# Nanobody replacements against a Streptomyces immunity protein

The target is a Streptomyces contact-dependent growth inhibition system immunity protein, or possibly one domain of it: MRVPLGELSAADLRTLLSRQVALPYVLPFAVRLLIEEPLLDACFYEGDLLLAAVNAPASAWALLPEPGARLRAVITTLPEAMVAGLTRGAAEDLARFVARPEMLR

The starting binder is a nanobody, numbered sequentially rather than by an antibody scheme: QVQLVESGGGLVQAGGSLRLSCAASGFTVSSRSMRWYRQAPGKEREWVAAILSISGKTYYADSVKGRFTISRDNAKNTVYLQMNSLKPEDTAVYYCNVLIVDEGPPPENYWGQGTQVTVSA

Predicted complex (target, then binder):
């Protein structure tokens, strides 16, 4: 019997992302949460799930053009003021992710 | 179909208060992050406030923090912006906004028609 990935908590997703486990299956579920709660504090700090997702390898995102496009849309609508309260380097990580849509195809 | 209708704008003296409303249809406000923007004459549209869908956590632009409050009434499917201690620089058209991201169609931003707020000195 297999437990569906949709039953994983935000903290579980953050942990799997940081360990780079099952990324093609984990990233879509992380994106679904981030659409509704882009700055979710899953484990440690506000935005930790978002940053773990955008820092996943480009090779994993290349398998996921639609989830990638959805996350890009979420990020491009985040006001700079909301991002400014996140960890140092967050804005650069988000910008790098948004700038790569052609590489993800 | 998604629709946002703002109301509650008007003319108010500096130091006064207004409450703006954004009535939503075609989606449930509790399921989506909702935002307020404003646009002053000759300026680019700027973000004012946001309320996140599930948590209800709120965020504000520095220029309005401590003076404005975003909230929602899920039963009325309505988002509010309570504006206190208004200043002439708050004069703008205020817009409600939602980004709809679903499986299938491309992500799309929806905007209301806007409501004018004018703050006299």

The target site combines acidic E36, E37 and E46 with nonpolar I35, P38, L39 and M82 and a helical face bearing R70, A73, V74 and T77. All structures and outcomes here are computed predictions, untested by experiment. Each mutant is made from, and compared with, the template, meaning the best design so far.

## S55N and D102K

In CDR2, S55 hydrogen-bonds to target E37 through both backbone and side chain. In CDR3, D102 grazes target R70. The predicted consequence of these replacements is greatly weakened binding. No reliable pose emerges, but the longer asparagine may fit E37 poorly.

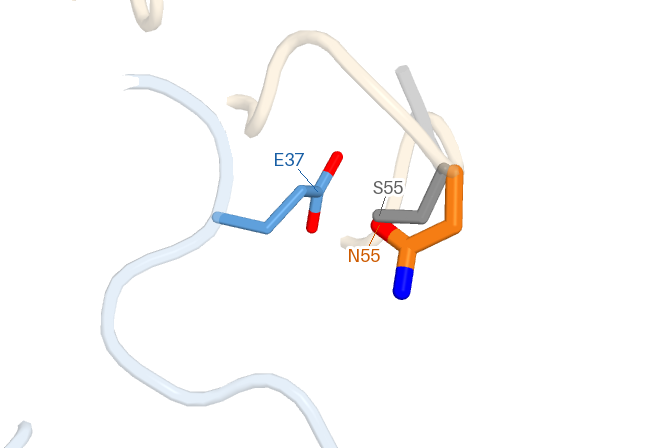
S55N is overlaid on the template's pose beside target E37, with the old side chain gray, the new one orange and the target blue. Throughout, dashed lines are the polar contacts of just the one model drawn; the text counts only contacts that most of the models share.

## R35Q and S53I

Binder R35 in CDR1 lightly touches target T77, while S53 in CDR2 brushes target E36 and E37. The computed verdict is sharply reduced binding. The mutant's placement is uncertain, and such marginal contacts do not explain the loss.

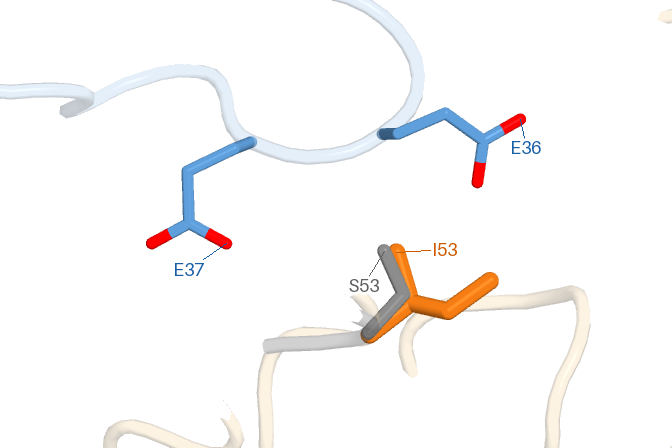
S53I is shown with target E36 and E37.

## S33K and Y59I

S33 in CDR1 hydrogen-bonds to the target's E36 backbone. Y59 in CDR2 rests against target L39, E46 and M82 and hydrogen-bonds to E46. Against the template, this pair is predicted to make a far poorer binder. There is no dependable pose, though losing either hydroxyl could matter.

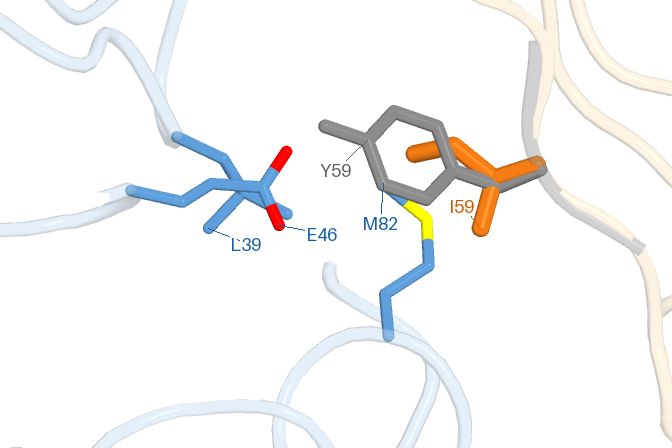
Y59I is overlaid on the template's pose near target L39, E46 and M82.

## G56V and Y59W

G56 in CDR2 skims target E37, and Y59 spans target L39, E46 and M82. This mutant is expected to bind much worse. It cannot be placed confidently; valine may strain the loop, or tryptophan may fail to reproduce the tyrosine's bond to E46.

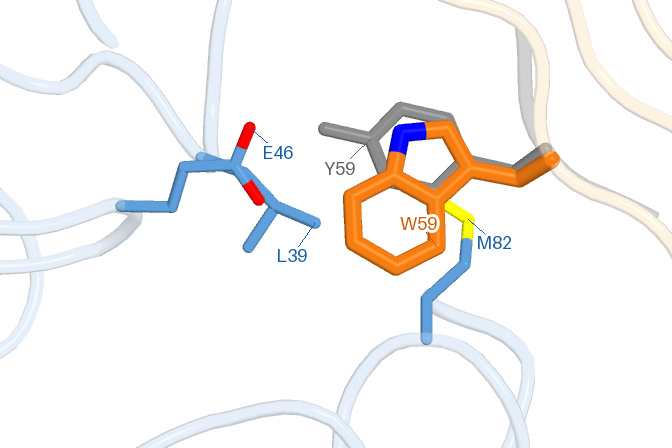
Y59W is shown with target L39, E46 and M82.

## L52F and V101F

L52 in CDR2 lies against target E37 and P38, and V101 in CDR3 against target I35 and R70. The mutant is modelled to bind more tightly and becomes the template.

F52 additionally reaches target L39 and M82. F101 covers target I35, A73 and V74, and its backbone hydrogen-bonds to R70. Elsewhere, binder R35 bonds to the target's T77 backbone, while binder L99 loses target V74. The larger rings probably cover nonpolar surface better, although their contributions cannot be separated.

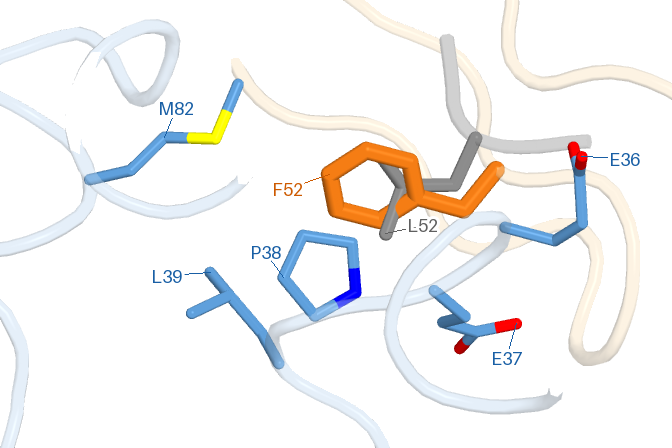
L52F is shown with target E36, E37, P38, L39 and M82.

## S53T and S55Y

S53 sits at the edge of target E36 and E37, while S55 bonds to E37. The modelled consequence is much weaker binding. T53 remains peripheral. Y55 keeps the backbone bond and reaches target L40, but loses the side-chain bond, and binder Y59 loses its bond to target E46. Added packing apparently cannot repay these polar losses.

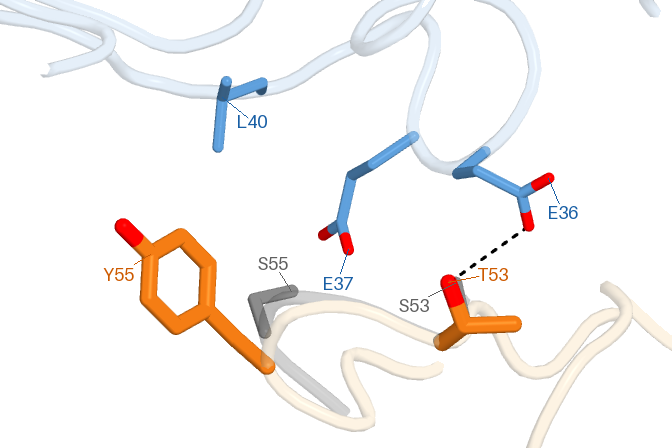
S55Y and S53T are shown with target E36, E37 and L40.

## S53A and F101Y

S53 has little target contact, whereas F101 sits on target I35, A73 and V74. The predicted verdict is greatly reduced binding. No trustworthy pose results, but a hydroxyl may be costly on that nonpolar patch.

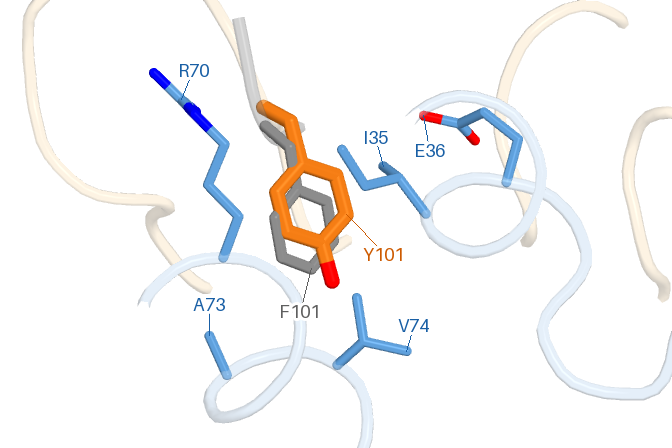
F101Y is shown with target I35, E36, R70, A73 and V74.

## L99M and P107F

In CDR3, L99 contacts target T77 and P107 contacts target A73. Together, the replacements are predicted to make a better binder, and both enter the template.

M99 retains T77, while F107 spans A73 and T77. Neighboring binder P106 gains contact with target A73 and a backbone hydrogen bond to target R70, although binder F52 loses target L39. Fuller coverage of the helix plausibly explains the pair's gain.

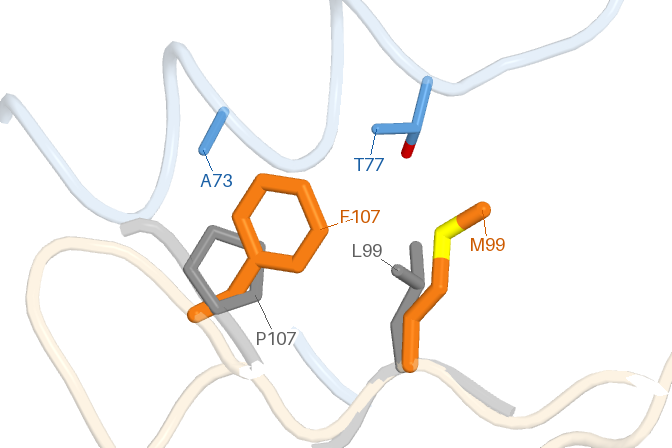
P107F and L99M are shown with target A73 and T77.

## Y59K and D102S

Y59 touches target L39, E46 and M82, and D102 now sits near the like charge of target E36. This mutant is expected to bind far worse. K59 keeps L39 and forms a salt bridge with E46 but loses M82. The backbone bond to target R70 passes from binder F101 to S102. Better charge matching seems insufficient to replace the ring's packing.

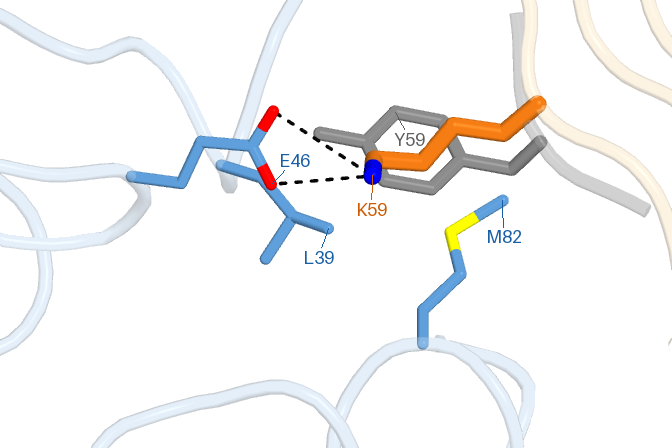
Y59K is shown with target L39, E46 and M82.

## S53N and P106W

S53 grazes target E36 and E37; P106 touches target A73 and bonds to R70. The mutant is computed to bind much less tightly than the template. N53 stays marginal, W106 finds no stable contact, and binder F107 loses target T77. Proline's rigidity may help hold CDR3 against the helix.

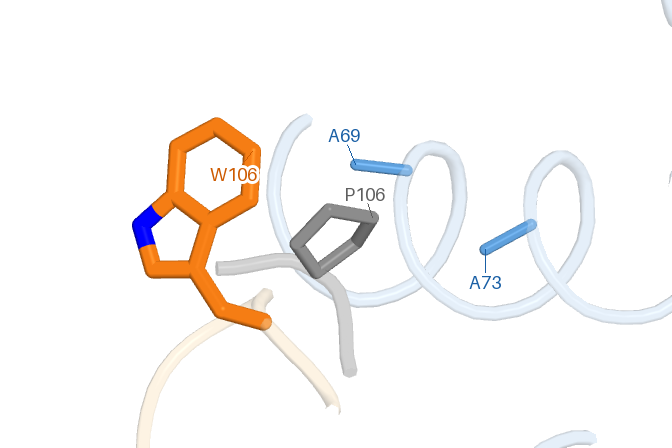
P106W is shown with target A69 and A73.

## Y59T and P106A

Y59 engages target L39, E46 and M82, while P106 engages target R70 and A73. The predicted consequence is severely weakened binding. Neither new residue maintains contact. Threonine is probably too short to stand in for tyrosine, and alanine may loosen CDR3.

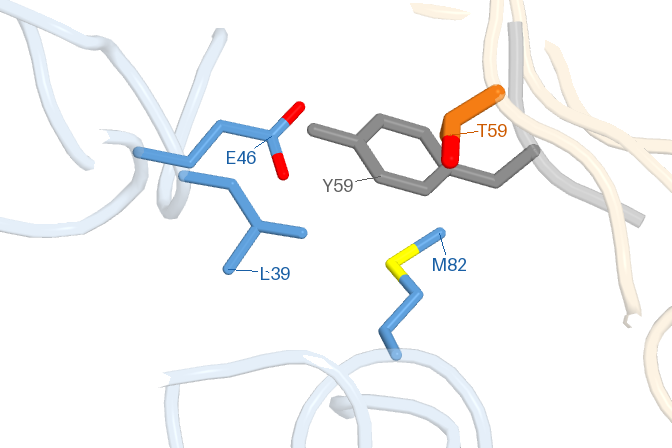
Y59T is shown with target L39, E46 and M82.

## I54N and S55N

I54 in CDR2 nestles against target L33, E36, E37 and L40, and its backbone joins S55 in bonding to E37. The modelled verdict is greatly reduced binding. Both asparagines merely brush E37, suggesting that polar side chains alone cannot replace the original close fit.

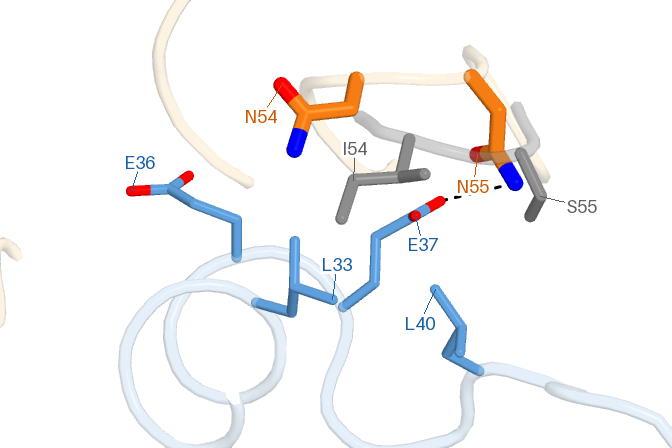
I54N and S55N are shown with target L33, E36, E37 and L40.

## S31G and F52W

S31 in CDR1 skims target E36, and F52 lies on target E37, P38 and M82. Against the template, the prediction is a poorer binder. Both positions keep their partners, but binder I54 loses target E36 and binder P106 loses its bond to target R70. The bulkier ring or more flexible glycine may shift the loops.

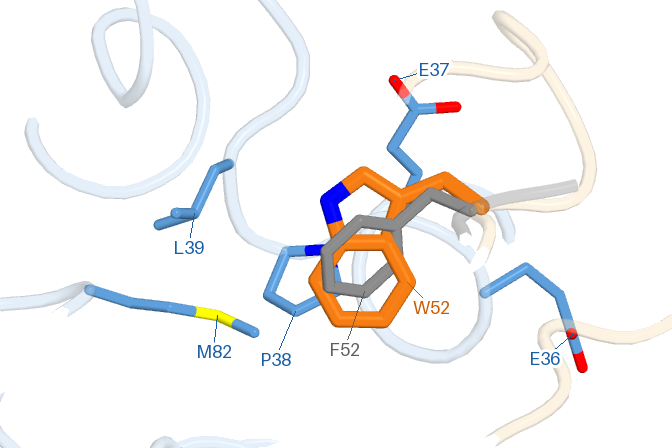
F52W is shown with target E36, E37, P38, L39 and M82.

## F52M and F101V

F52 contacts target E37, P38 and M82, while F101 covers target I35, A73, V74 and T77. This mutant is expected to bind much worse. M52 loses P38, and V101 touches only I35 and R70, without the backbone bond. The loss of broad aromatic surfaces is the likely cause.

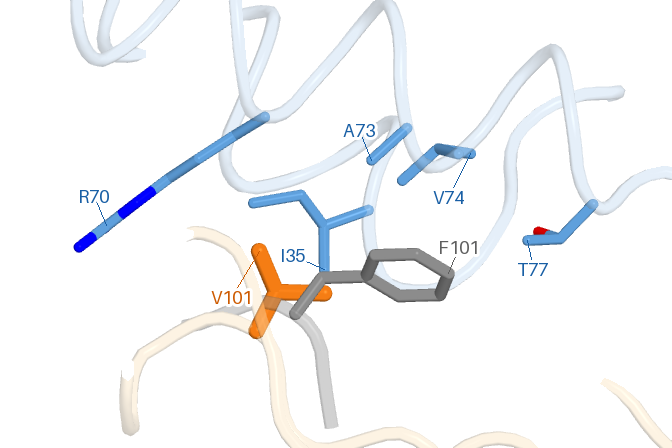
F101V is shown with target I35, R70, A73, V74 and T77.

## K57Y and D102F

K57 in CDR2 forms a salt bridge with target E46, and D102 lies near target E36. The mutant is predicted to bind far less tightly than the template. Y57 scarcely reaches E46, and F102 takes over binder F101's backbone bond to target R70. Losing the salt bridge may outweigh any relief of repulsion.

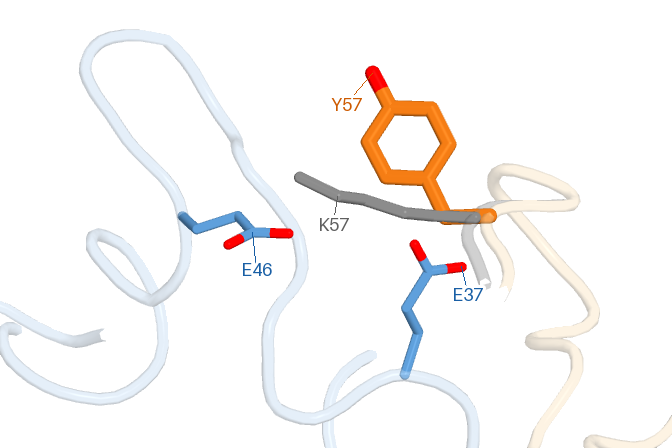
K57Y is shown with target E37 and E46.

## S55N and F101V

S55 bonds to target E37, while F101 rests on target I35, A73, V74 and T77. The computed consequence is much weaker binding. With no reliable pose, the cause is uncertain, but CDR2 and CDR3 may each lose an anchor.

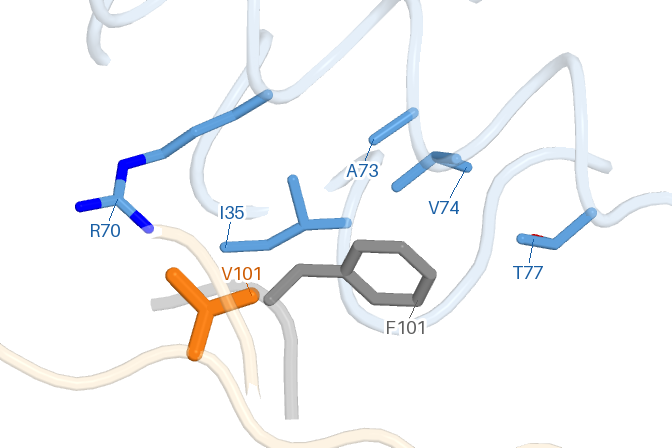
F101V is overlaid on the template's pose near target I35, R70, A73, V74 and T77.

## F101Y and P106Y

F101 and P106 both touch target A73 and bond to target R70 through their backbones. The predicted verdict is sharply reduced binding. Y101 retains only target I35, and Y106 has no lasting contact. The hydroxyl at 101, the missing proline, or both may displace CDR3.

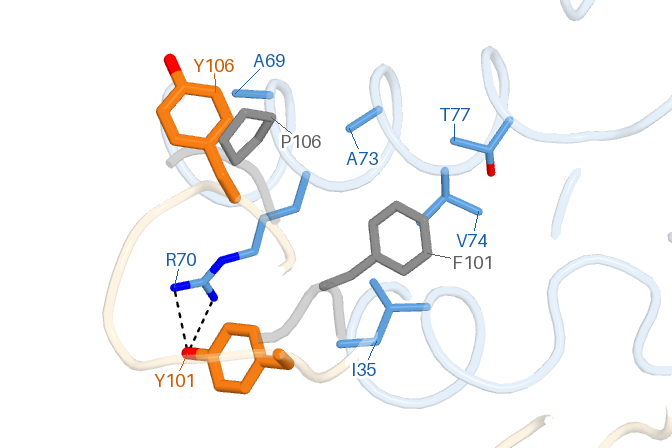
F101Y and P106Y are shown with target I35, A69, R70, A73, V74 and T77.

## The design with L52F, L99M, V101F and P107F

The best design carries these four replacements. It is predicted to bind far better than the start, with moderate confidence in the modelled interface.

Its sequence is: QVQLVESGGGLVQAGGSLRLSCAASGFTVSSRSMRWYRQAPGKEREWVAAIFSISGKTYYADSVKGRFTISRDNAKNTVYLQMNSLKPEDTAVYYCNVMIFDEGPPFENYWGQGTQVTVSA

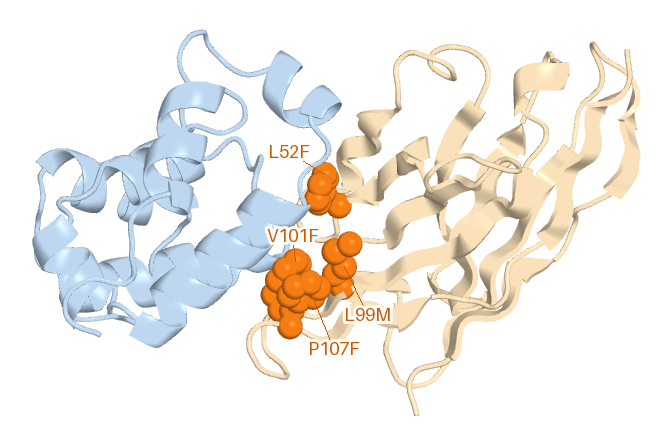
The final complex shows the target in pale blue and the binder in pale orange, with the replaced side chains as orange spheres.

## What this target wants

The predictions favor phenylalanine at binder position 52, against target P38 and M82, and at 101, against target I35, A73, V74 and T77. Binder M99, P106 and F107 extend coverage of the helix, while framework W47 rests on target P79 and M82.

Around the acidic residues, they favor keeping the existing fit. Binder R32 and S33 engage target E36. Nonpolar I54 and small, hydrogen-bonding S55 hold target E37. Positive K57 and the ring and hydroxyl of Y59 serve target E46.

The predictions discourage replacing binder S55, Y59 or P106, shrinking F101 or giving it a hydroxyl, and exchanging F52 for tryptophan or methionine. Mutants altering binder S53 or D102 also fare badly, despite those residues' limited contacts. Every replacement comes paired with another, so these position-by-position preferences remain inferences.